# Designing a helical minibinder for a Bacteroides DUF3791 protein

How can a small protein cover an oily surface while satisfying the charges around it? That was the problem posed by this DUF3791 domain-containing protein from Bacteroides. Its site combined leucines, alanines and a tyrosine on helices with a loop bearing exposed phenylalanines, and glutamates and an arginine lay among them.

Target sequence: MERNFEFSETESRLAFAALCVECAAKRLGCTAGDMYRRMKRVGLIQQIARQLDPLHTQSREYVTQDIVNAVQRLEAQQGIEYKGKKSC

Starting binder: MSLKKALIKFVERLEESKNEFIEELVALLRLQLLEARSEADLKKIVKKIEKRLDKLEKKKDDESYVAIKDGKIIKIFEKAIKKLKKAIKKQ

All structures and changes in binding described here came from computation, not from experiment.

The binder laid its second helix across the site, while its third helix and the following loop met the target's N-terminal loop. In each round, a script made substitutions in the incumbent, the best design so far.

## Round 1: L34I, R37K, S64L

With L34I, R37K and S64L, the binder ranked lower than the starting design. Leu34 in helix 2 had rested against the target's Gly33 and Tyr36. In the binder's loops, Arg37 had no lasting contact and Ser64 only grazed the target's first residues. The variant could not be placed reliably. Isoleucine branches close to the backbone and may have fitted less well, but the substitutions were not tested separately.

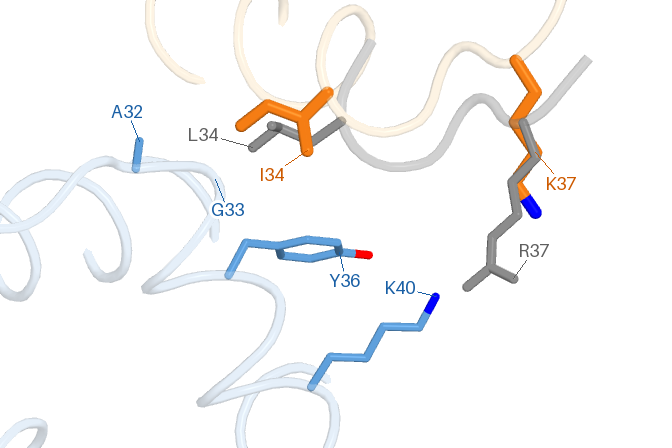
L34I and R37K near the target's Ala32, Gly33, Tyr36 and Lys40, with old side chains gray, new ones orange and target residues blue. The close-ups each come from a single predicted structure, whose polar contacts are dashed; the description keeps to bonds found in a majority of the models.

## Round 2: L31N, E35D

L31N and E35D, both in helix 2, were predicted to weaken binding greatly. Leu31 had covered the target's Leu14, Ala18 and Tyr36, and Glu35 had hydrogen-bonded to that tyrosine. No dependable complex emerged. Asparagine probably suited the oily patch poorly, and aspartate has a shorter reach than glutamate.

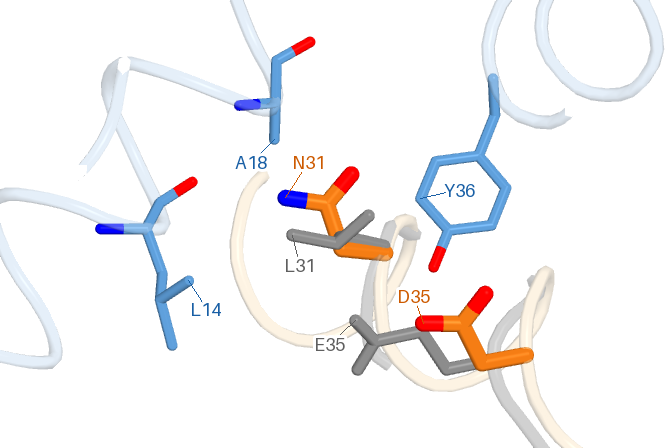
L31N and E35D, overlaid on the earlier pose, beside the target's Leu14, Ala18 and Tyr36.

## Round 3: K5E, L33I

The variant carrying K5E and L33I scored above the starting design and became the incumbent. Neither position, in helices 1 and 2 respectively, touched the target consistently before or after. Elsewhere, the binder's Val66 gained contact with the target's Glu2. An indirect effect on the binder's shape or charge was possible, but the contacts offered no clear explanation.

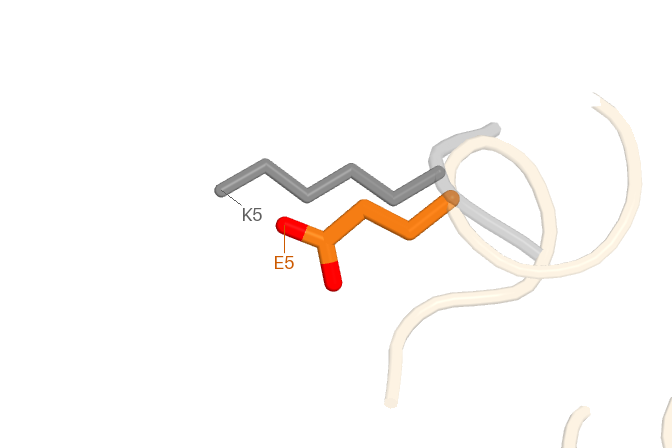
K5E, with no target residue near enough to be drawn.

## Round 4: E23I, A27L, K59E

Together, E23I, A27L and K59E ranked far lower than the incumbent, with no trustworthy binding geometry. In helix 2, Glu23 had touched the target's Leu19 and formed a salt bridge with its Arg60, while Ala27 sat against its Ala18 and Leu19. Lys59 in helix 3 had paired with the target's Glu6. The substitutions removed the charges needed for those pairings, and leucine may have crowded the space that alanine occupied.

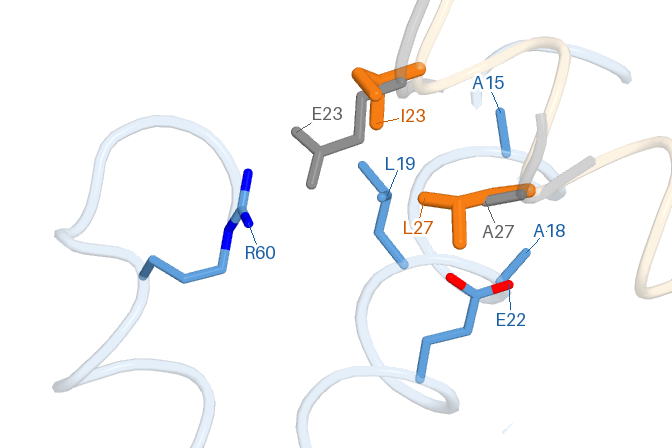
A27L and E23I, overlaid on the earlier pose, with the target's Ala15, Ala18, Leu19, Glu22 and Arg60.

## Round 5: F21E, L34F

A binder with F21E and L34F was predicted to bind more weakly. In helix 2, Phe21 had leaned on the target's Asn4, which Glu21 hardly reached. Phe34 kept leucine's contacts with the target's Gly33 and Tyr36 and extended to its Arg37, and the binder's Glu35 gained a salt bridge to Lys40. However, the binder's Tyr65 lost its hydrogen bond to Glu6, and Val66 left Glu2. Losses along the target's loop may have outweighed the gains.

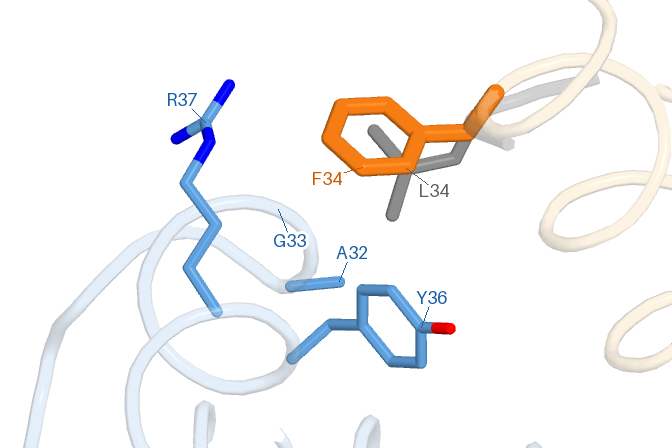
L34F among the target's Ala32, Gly33, Tyr36 and Arg37.

## Round 6: F21Y, Y65N

F21Y with Y65N scored far below the incumbent. Phe21 had touched the target's Asn4, and the binder's loop residue Tyr65 had lain along Arg3, Asn4 and Glu6, hydrogen-bonding to the last. The new arrangement was uncertain. Asparagine presumably could not replace the broad ring, although the added hydroxyl at position 21 could also have mattered.

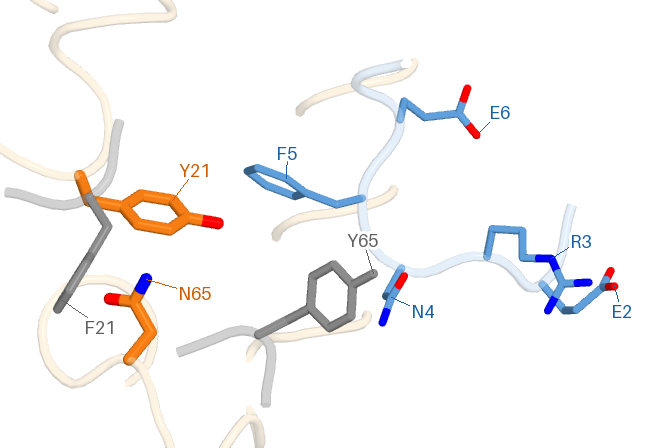
F21Y and Y65N beside the target's loop from Glu2 to Glu6.

## Round 7: F21E, L34F, V66D

Combining F21E, L34F and V66D left predicted binding about unchanged, and the incumbent stayed. Glu21 only brushed the target's Asn4 and Phe5, while Phe34 covered its Ala32, Gly33 and Tyr36. Asp66 lacked valine's contact with Glu2. The binder's Phe77 reached the target's Phe5, but Glu35 and Tyr65 lost their hydrogen bonds to the target.

Only V66D distinguished this variant from that of round 5, so it appeared to offset the earlier loss. Since aspartate made no persistent contact, its effect was probably indirect.

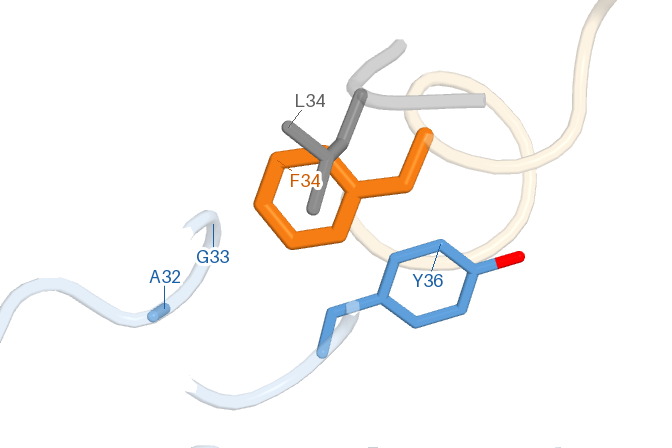
L34F against the target's Ala32, Gly33 and Tyr36.

## Round 8: E24D, E35A

Predicted binding weakened sharply with E24D and E35A, and the binder's placement became unreliable. Glu24 in helix 2 had lain against the target's Phe7 and Leu19, and Glu35 against its Tyr36. Aspartate kept the charge but shortened the carbon chain, which can itself cover nonpolar surface. Alanine gave up both reach and hydrogen bonding. Either could have contributed.

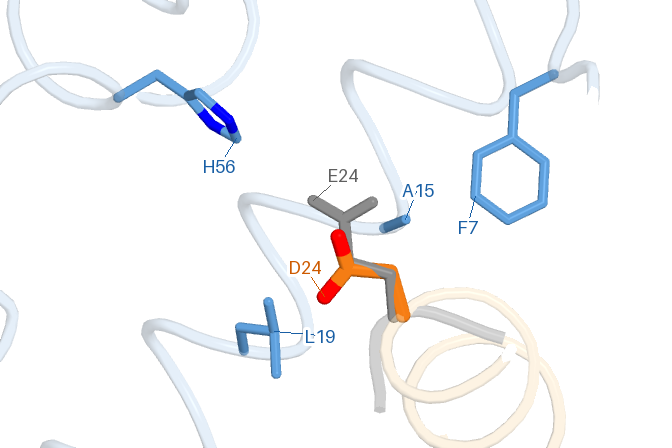
E24D, overlaid on the earlier pose, near the target's Phe7, Ala15, Leu19 and His56.

## Round 9: L25W, A67H

L25W and A67H put the design far lower in the ranking. Leu25 in helix 2 had nestled against the target's Phe5 and Phe7, and Ala67 in the binder's loop against Asn4 and Phe5. No convincing complex was found. Both replacements were bulkier, suggesting too little room around the target's loop.

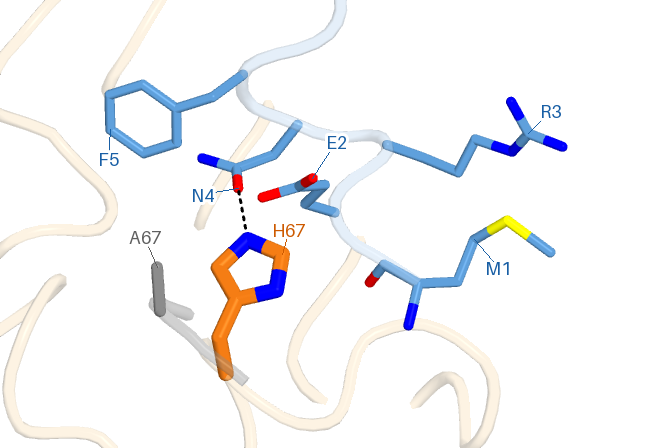
A67H beside the target's residues Met1 through Phe5.

## Round 10: E24A, R52L

The pair E24A and R52L was predicted to bind much more weakly, without a well-defined orientation. Glu24 had touched the target's Phe7 and Leu19. Arg52 in helix 3 had lain across the target's Phe5 and Phe7, hydrogen-bonded to the Glu6 backbone and formed a salt bridge with Glu11. Leucine could supply only the nonpolar part of that role, and alanine probably left Phe7 less covered.

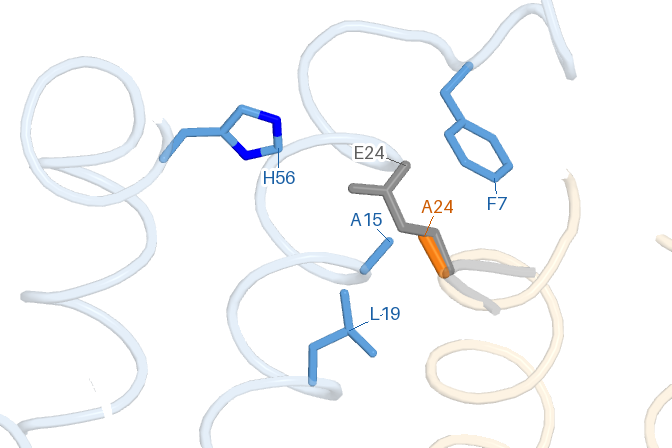
E24A, overlaid on the earlier pose, near the target's Phe7, Ala15, Leu19 and His56.

## Round 11: E23K, R52K, Y65L

E23K, R52K and Y65L also scored far below the incumbent, and their contacts could not be established. Lys23 put a positive charge where glutamate had paired with the target's Arg60. Lys52 kept its charge but lacked arginine's flat, hydrogen-bonding guanidinium group, and Leu65 had no hydroxyl for the target's Glu6. Each was a plausible cause.

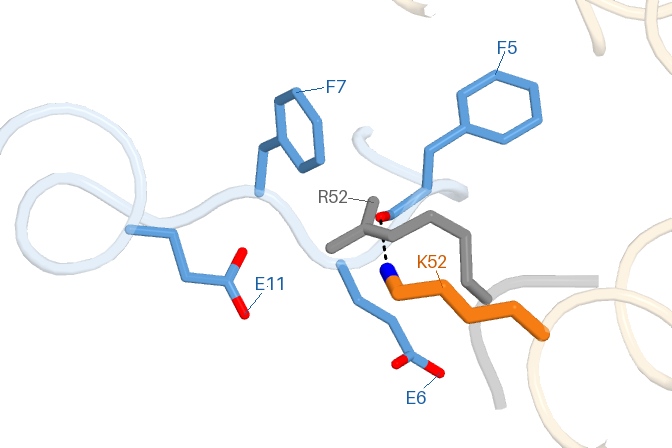
R52K with the target's Phe5, Glu6, Phe7 and Glu11.

## Round 12: L28F, E35M

Introducing L28F and E35M was predicted to weaken binding severely. Leu28 in helix 2 had fitted against the target's Glu11, Leu14 and Ala15. With no credible model of the complex, the reason remained an inference: a rigid ring may have overfilled that space, while methionine could not reproduce Glu35's hydrogen bond to the target's Tyr36.

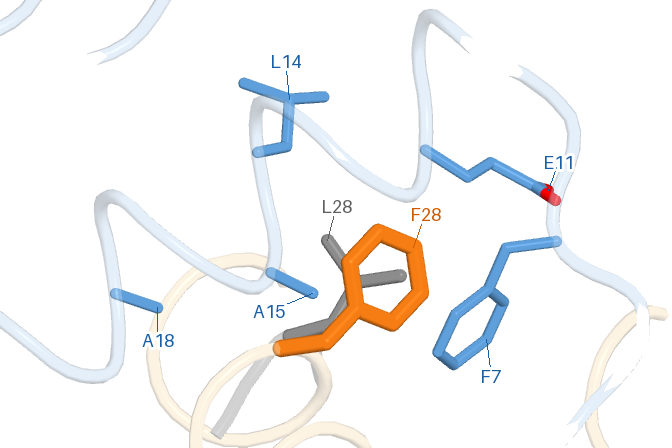
L28F among the target's Phe7, Glu11, Leu14, Ala15 and Ala18.

## Round 13: L31V, R52M, Y65D

The design with L31V, R52M and Y65D ranked much lower and could not be positioned with confidence. Valine shortened the side chain that had met the target's Ala18 and Tyr36. Methionine removed the charge paired with its Glu11, and aspartate replaced a ring with a negative charge near its Glu6. Lost coverage and unfavorable electrostatics may both have contributed.

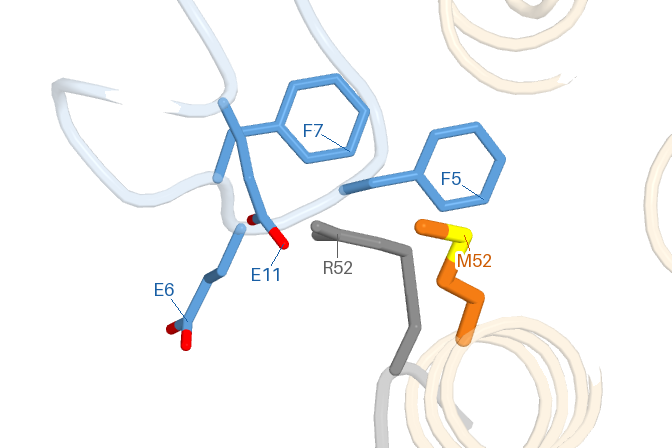
R52M beside the target's Phe5, Glu6, Phe7 and Glu11.

## Round 14: I22L, L29Q, L34F

I22L, L29Q and L34F, all in helix 2, were predicted to strengthen binding greatly, and this variant became the incumbent. Leu22 kept isoleucine's contact with the target's Phe5, and position 29 stayed clear of the target. Phe34 added the target's Ala32 to the Gly33 and Tyr36 that leucine had covered. The binder's Ala67 gained a backbone hydrogen bond to Asn4, while Glu35 lost its hydrogen bond to Tyr36 and Val66 left Glu2.

A flat ring plausibly suited the shallow surface over glycine. Yet Phe34 had brought no net gain in rounds 5 and 7, where F21E accompanied it, so the credit belonged to the combination.

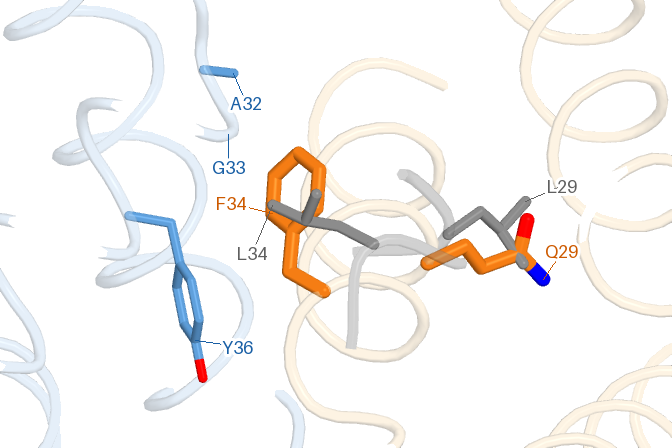
L34F and L29Q, with the target's Ala32, Gly33 and Tyr36.

## Round 15: E23R, L28V, F34Y

With E23R, L28V and F34Y, the binder scored far below the new incumbent and had no dependable placement. Like lysine earlier, Arg23 probably repelled the target's Arg60. Valine offered less reach toward its Glu11, Leu14 and Ala15, and tyrosine added a hydroxyl to the ring covering its Ala32, Gly33 and Tyr36. Their separate effects were unknown.

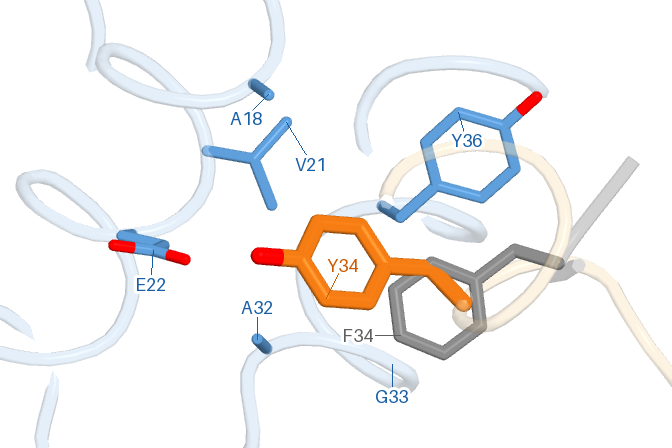
F34Y near the target's Ala18, Val21, Glu22, Ala32, Gly33 and Tyr36.

## Round 16: E24L, A27H, L31M

E24L, A27H and L31M gave a design predicted to bind far more weakly, again in an uncertain orientation. Glu24 had touched the target's Phe7, Ala27 its Ala18 and Leu19, and Leu31 its Leu14, Ala18 and Tyr36. Histidine, like leucine earlier, may have been too large for position 27. Leu24 and Met31 offered nonpolar surface but possibly the wrong shapes.

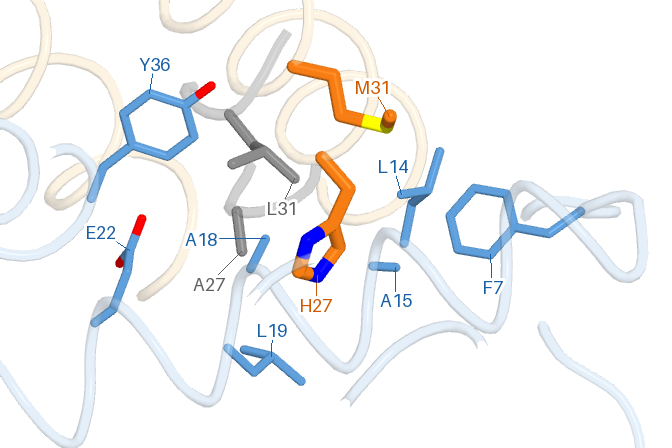
L31M and A27H, overlaid on the earlier pose, with the target's Phe7, Leu14, Ala15, Ala18, Leu19, Glu22 and Tyr36.

## What the target asks of a binder

The best design came from round 14 and carried K5E, I22L, L29Q, L33I and L34F. It ranked far higher than the start, with a confidently predicted interface.

Final binder: MSLKEALIKFVERLEESKNEFLEELVALQRLQIFEARSEADLKKIVKKIEKRLDKLEKKKDDESYVAIKDGKIIKIFEKAIKKLKKAIKKQ

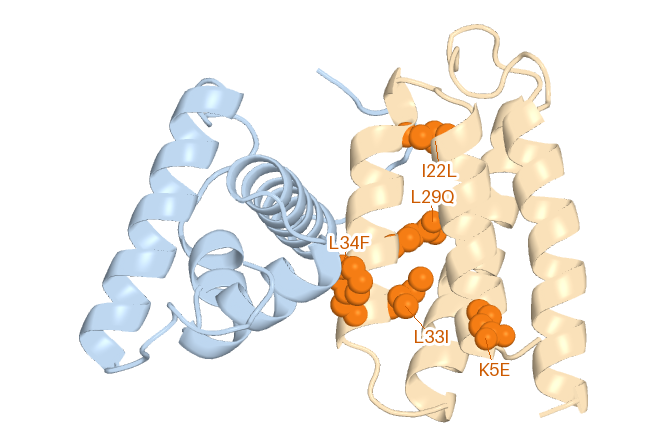
The final complex, with the target pale blue, the binder pale orange and side chains differing from the start as orange spheres.

The predictions favored a closely fitted nonpolar stripe on the binder's helix 2: a small Ala27 against the target's Ala18 and Leu19, Leu28 and Leu31 around its Leu14, and Phe34 over its Gly33. Glu35 lay against the target's Tyr36, though its hydrogen bond was dispensable in the best model. The target's Phe5 and Phe7 were covered by the binder's Leu22, Glu24, Leu25, Arg52 and Leu56, and its Asn4 was held by Tyr65 and the backbone of Val66 and Ala67.

Complementary charges completed the modelled interface, with the binder's Glu23, Arg30 and Arg52 facing the target's Arg60, Glu22 and Glu11, respectively. Because substitutions came in groups, the warnings for single positions were tentative. The predictions argued against a positive charge at 23, added bulk at 25, 27 or 67, reshaping the leucines at 28 and 31, and replacing Glu24, Glu35, Arg52 or Tyr65.